Scientist: How does a small binder hold on to a helix whose greasy side chains lie among lysines and arginines? It has to cover the nonpolar surface without stranding those charges away from water.

Colleague: That is the problem at this site on peptide deformylase from an Aerophobetes bacterium, formed by a helical stretch and a nearby loop. All the structures and binding effects we discuss are computed, not measured.

Scientist: The target sequence is: MSNNLIRKYGDPILREVCKPVGKVSETERKIFTTMIELMNSNEGIGLAAPQIGISRRIIVAKFDGYLLKLIDPRIIEKKGEEILTEGCLSIPEVYIKVPRAKKIKIQALDEDGKTRVIQADGMLSRIIQHEIDHLNGILIIDYATEKEKDKVKNQLKRIKTHTKMILKVKNKAFSSMDKAI

The starting minibinder, our first baseline, is: RVERLAEFFESNGFTRDEALELAAEIARMKGPDARELLREVFEDLKELARADGDDEEAETLDEQLEEFLDD

Folding the sequences together gives this model.
Amino acid sequence: MSNNLIRKYGDPILREVCKPVGKVSETERKIFTTMIELMNSNEGIGLAAPQIGISRRIIVAKFDGYLLKLIDPRIIEKKGEEILTEGCLSIPEVYIKVPRAKKIKIQALDEDGKTRVIQADGMLSRIIQHEIDHLNGILIIDYATEKEKDKVKNQLKRIKTHTKMILKVKNKAFSSMDKAI
Amino acid sequence: RVERLAEFFESNGFTRDEALELAAEIARMKGPDARELLREVFEDLKELARADGDDEEAETLDEQLEEFLDD
């Protein structure tokens, strides 16, 4: 499937536990380029690789003039808790209150394959936790109360039906082309 | 023809990029497969319209489908 679209709620890839990269190469740098372009064109502040159809543990986060490009990120410390409203490019027009740690320490690889330890707080901490959830198949709607779910159920159904249509088209087109040999 | 189908998808809530990709994929399909797929997609769109209580839109979708099937 094309990597030019943001994958939306209902797509099975958003529920996969992504595989680690391990050894960083030019492949990951190209993935970052694609992710950053799609994040920016959709006015996002974070993106995870499964949202562009790549089941690998790669995220980007943009905040306060900084751009983080992280590979195989793992949270090694969490402190505090705060509940704030979050949206997601994969679930348009749906907003959920999500508890996150106020401060985190993460270990990751950078785009040169070097191990980094990063401390983040506030909004940056929230963005990174949100994107790491994507790597584990976790969506903001998983935190929703029953009242919140009821409020957004029609929009979720609409998104899921659109996703179903996109996947049907792509699967059928692939099958129609794949009869040679 | 691809532009017309893309405009249709965009008017039905798909982003421009989604609409263009859907139209291009359908255009690469064999005629019978493309027709079957269009019927399935239009049934999903009608389901959304009925869920919103818009039976008139569901009927309009049937007319629009026939126009695309004639292409």

The opening round is E21→F, in the binder's second helix. The glutamate rests against target L5 and K170 and forms a salt bridge with that lysine. What happens?

Colleague: The change is predicted to strengthen binding greatly, and it joins the baseline. F21 keeps contact with target L5 and K170 and adds V169, although binder I26 loses touch with that valine. Covering this nonpolar patch with a ring probably outweighs an exposed salt bridge.

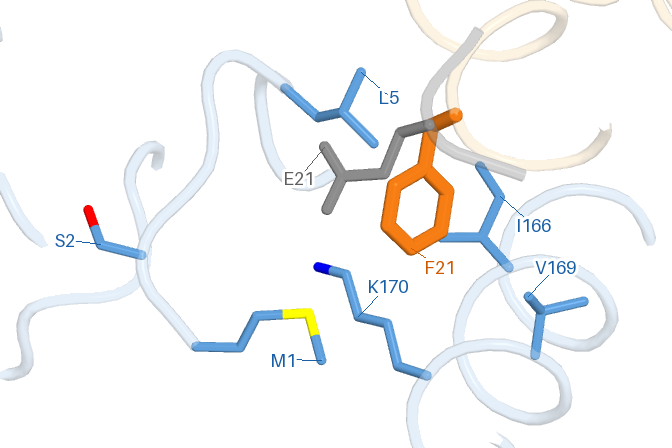
E21→F is shown with the old side chain in gray, the new one in orange, and target residues, including L5, V169 and K170, in blue. These views use one predicted model apiece and draw its polar contacts as dashes; the discussion ignores those that don't recur across predictions.

Scientist: In the same helix, D17 only grazes target L5. What about D17→Y?

Colleague: It is predicted to be harmful, so D17 stays. The tyrosine lies against target N4, but that added contact doesn't explain the decline.

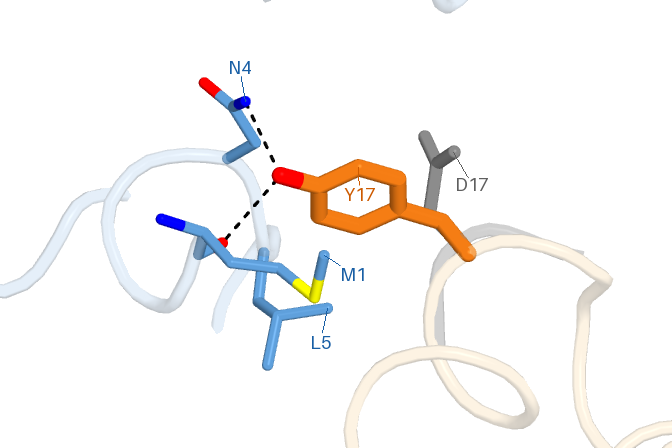
D17→Y is shown beside target M1, N4 and L5.

Scientist: D33, in the binder's third helix, makes a hydrogen bond to target S176. How does D33→Q fare?

Colleague: It is predicted to be neutral and isn't kept. The glutamine only brushes S176, which suggests that the hydrogen bond adds little, perhaps because water serves as well.

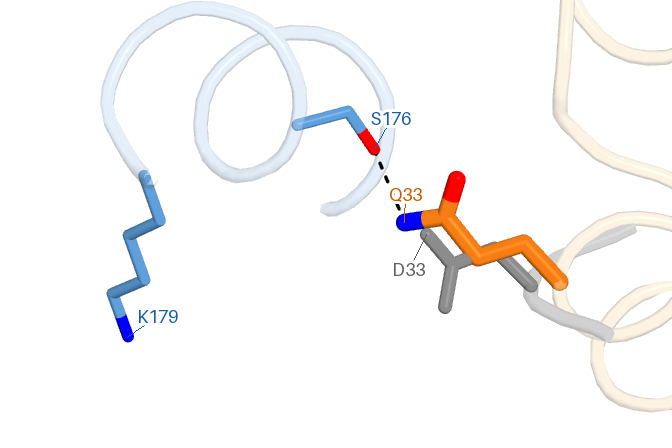
D33→Q appears with target S176 and K179.

Scientist: Farther along that helix, L48 sits against target K157, R158 and T161. What does L48→P do?

Colleague: It is predicted to weaken binding severely, and the leucine stays. Proline makes no lasting contact with the target. It also lacks the backbone NH needed for helical hydrogen bonding, so it may distort the helix as well as remove packing. This round can't separate those costs.

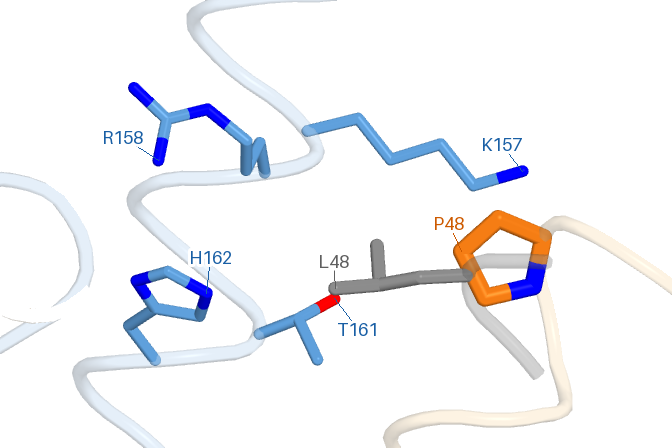
L48→P is drawn with target K157, R158, T161 and H162.

Scientist: V41, also in the third helix, touches target M165. And V41→L?

Colleague: That is predicted to be beneficial, so the baseline now carries E21→F + V41→L. The leucine reaches target V169 as well as M165, while binder L37 loses its contact with target K168. The extra carbon probably helps fill the nonpolar space between the helices.

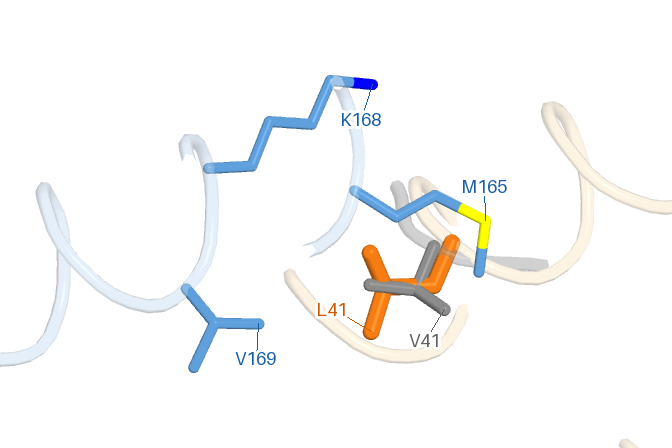
V41→L is shown near target M165, K168 and V169.

Scientist: In the binder's first helix, N12 hydrogen-bonds through its backbone to target H162. What comes of N12→Q?

Colleague: The change is predicted to be harmless, but it isn't carried forward. Q12 makes the same bond, and a backbone interaction plausibly cares little which of these similar side chains is attached.

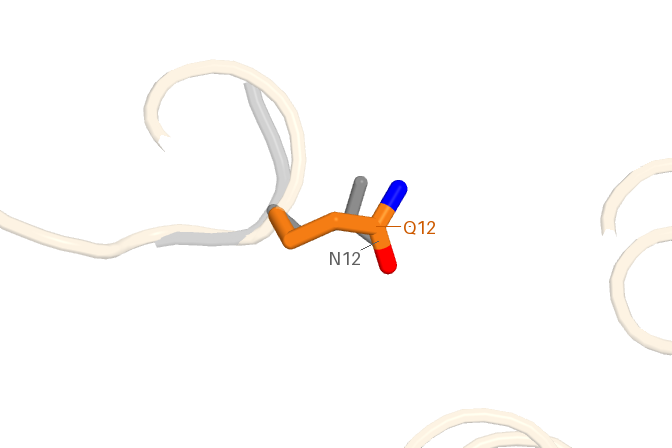
N12→Q is shown with no target residue near enough to be drawn.

Scientist: D52→N removes a charge from the third helix, where the aspartate forms a salt bridge with target R158. What is the result?

Colleague: The two designs are about level by the score, and D52 remains. The asparagine loses the bridge and only skims target N154. That ion pair seems dispensable, possibly because its attraction barely repays the cost of displacing water.

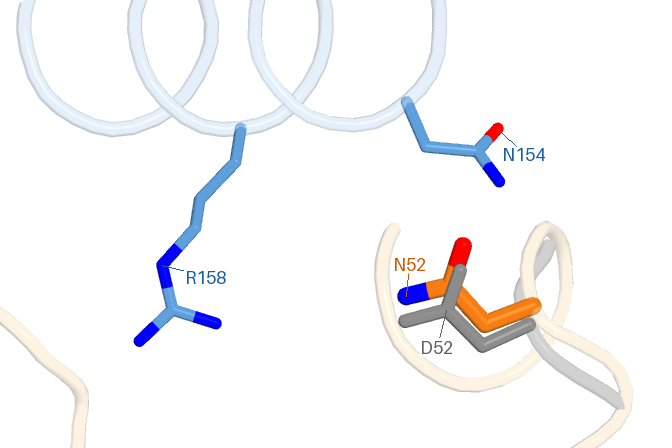
D52→N appears beside target N154 and R158.

Scientist: What about E47→N, in the same helix? The glutamate has only a glancing contact with target K164.

Colleague: It is predicted to be neutral, leaving the baseline as it is. N47 has no persistent partner on the target, and there is probably little here to lose.

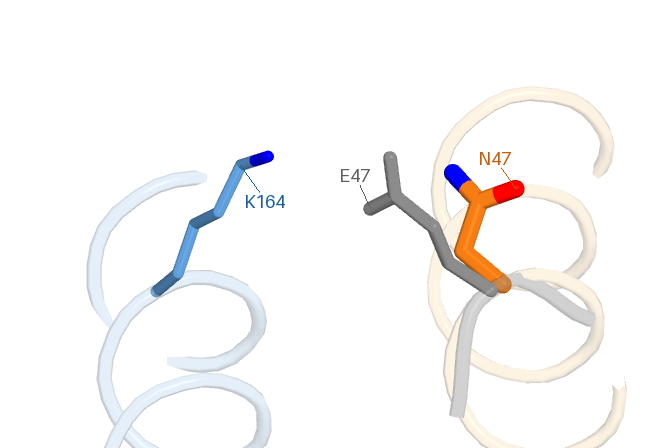
E47→N is drawn with target K164.

Scientist: Back in the second helix, L22 lies against target I166 and V169. How does L22→Q compare with the baseline?

Colleague: It is far inferior by the score and is dropped. The glutamine still touches both residues, but contacts shift around it. Binder E18 and F21 both lose target L5, and F21 also loses target V169. Meanwhile binder F9 meets target M165, binder E18 meets target N4, and binder D17 hydrogen-bonds to the backbone of target M1. The likely trouble is a polar amide giving up water to sit against side chains that offer it no hydrogen bonds.

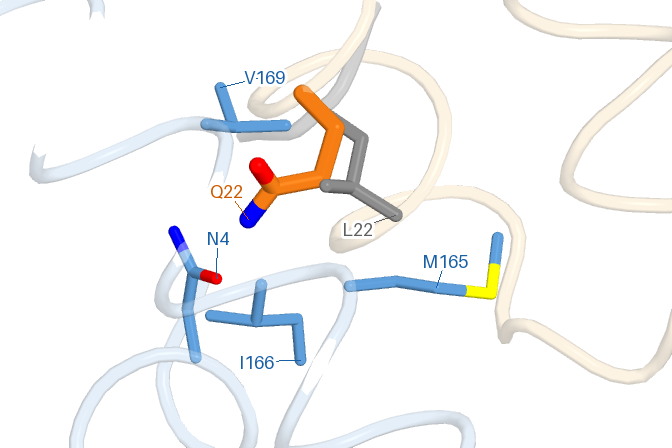
L22→Q is shown with target N4, M165, I166 and V169.

Scientist: F21→E restores the starting residue, now with L41 present in the binder. The ring touches target L5, V169 and K170. What follows?

Colleague: The reversal is predicted to be strongly deleterious, so F21 stays. The glutamate contacts target M1 and L5, with no salt bridge to K170, and binder L37 regains target K168. This agrees with the opening round and supports the idea that the patch prefers a nonpolar cover.

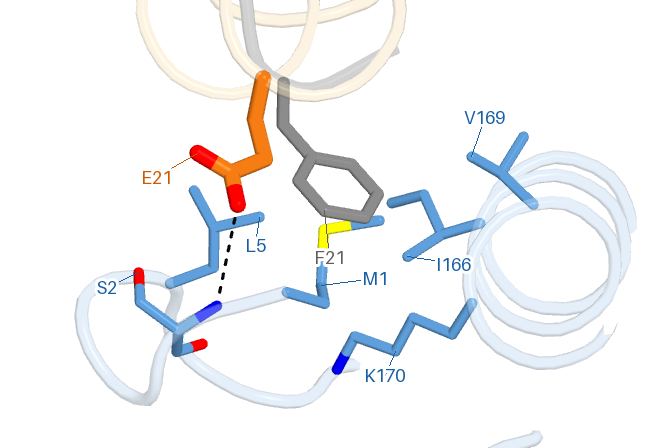
F21→E appears among target residues including M1, L5, V169 and K170.

Scientist: E40→K reverses a charge in the third helix. In the current baseline, E40 just brushes target K168. Does it matter?

Colleague: It is predicted to be harmless, though it isn't adopted. The lysine likewise only brushes K168. Elsewhere, binder F21 gains contact with target S2, and binder D33 forms a salt bridge with target K172. The flexible lysine may simply keep its charge out in solvent.

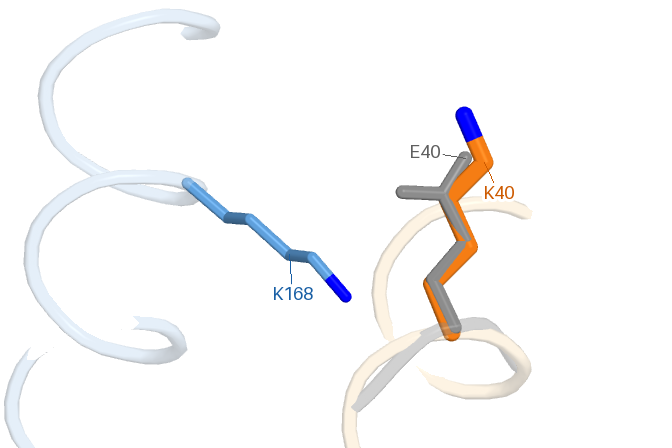
E40→K is shown next to target K168.

Scientist: G13, in the loop after the binder's first helix, makes slight contact with target H162. What happens with G13→N?

Colleague: That is predicted to be very harmful, and the glycine is retained. The variant can't be placed reliably on the target, so there are no new contacts to interpret. The loop may need glycine's backbone freedom, or there may be no room for a side chain.

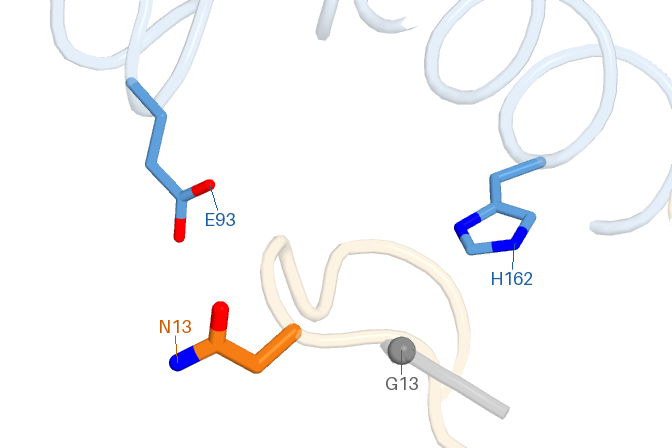
G13→N is overlaid on the baseline's pose, with target E93 and H162.

Scientist: R28, in the second helix, has no consistent contact with the target. How about R28→E?

Colleague: Predicted binding is essentially unchanged, and R28 stays. The glutamate finds no regular partner either, so extra negative charge at this spot seems to offer nothing, even with so basic a site.

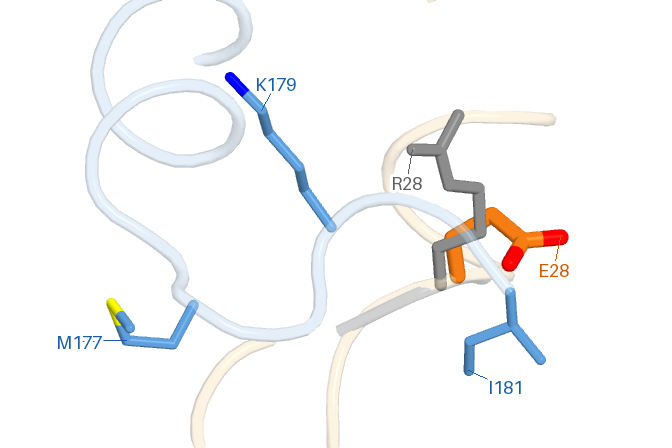
R28→E is drawn with target M177, K179 and I181.

Scientist: L37, in the third helix, nestles against target V169 and K172. What does L37→W give?

Colleague: It is predicted to weaken binding sharply, so the baseline keeps its leucine. The modelled arrangement is too uncertain to say what tryptophan touches. One plausible reading is that its bulky rings don't fit between the helices.

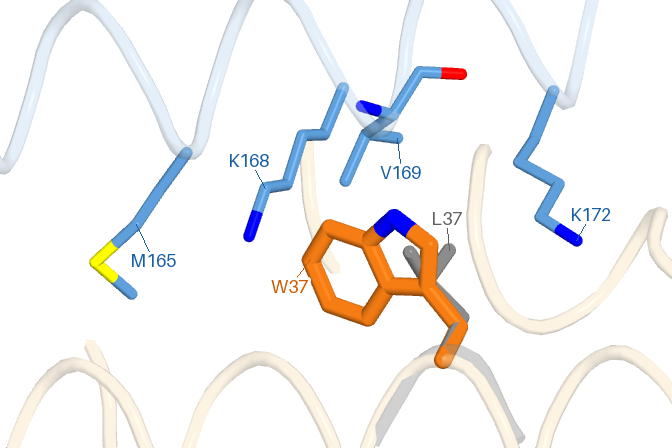
L37→W is overlaid on the baseline's pose, with target M165, K168, V169 and K172.

Scientist: D17→K returns to the second-helix aspartate that grazes target L5. How does lysine do?

Colleague: It is predicted to be neutral and isn't kept. K17 makes only faint contact with the target's N4, L5 and L38. Since either charge serves, charge probably matters little here, though the tyrosine result shows that not every residue is tolerated.

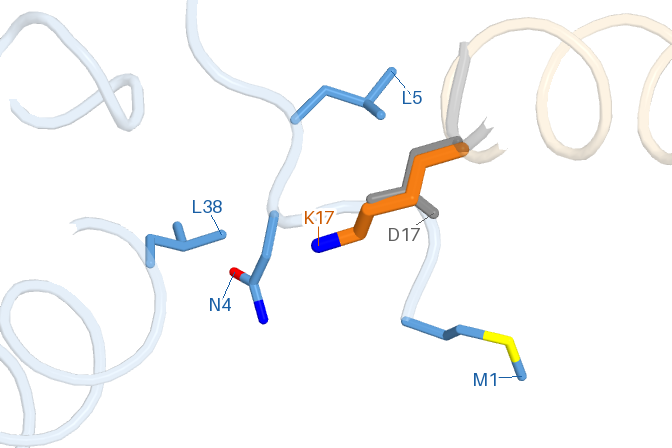
D17→K is shown with target M1, N4, L5 and L38.

Scientist: Which design comes out best overall?

Colleague: The one carrying E21→F + V41→L. It is far superior to the start by the score, and its interface is predicted with confidence. Its sequence is: RVERLAEFFESNGFTRDEALFLAAEIARMKGPDARELLRELFEDLKELARADGDDEEAETLDEQLEEFLDD

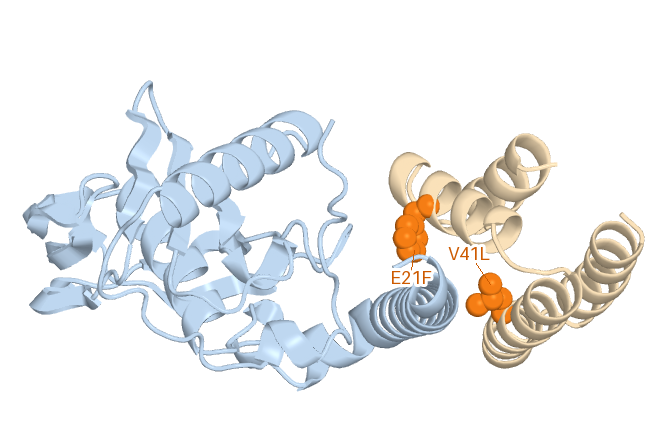
The whole final complex is shown with the target in pale blue, the binder in pale orange, and the side chains from E21→F + V41→L as orange spheres.

Scientist: So what does this target want from a binder?

Colleague: The predictions favor a well-fitted nonpolar cover over target M165, I166 and V169, extending to L5. On the binder, that means phenylalanine over glutamate at 21, leucine over valine at 41, and leucines at 22 and 37. Binder L48 extends the packing to target K157, R158 and T161. Binder F14 and L45 also touch the nonpolar patch, though no round tests them.

Around that core, binder E18, E36 and D44 pair with target lysines in the model, but they too are untested. The individual charge changes at binder 28, 33, 40, 47 and 52 make little predicted difference.

The predictions favor keeping glycine at binder 13, and avoiding a polar amide at 22, a bulky tryptophan at 37, a helix-breaking proline at 48 and tyrosine at 17.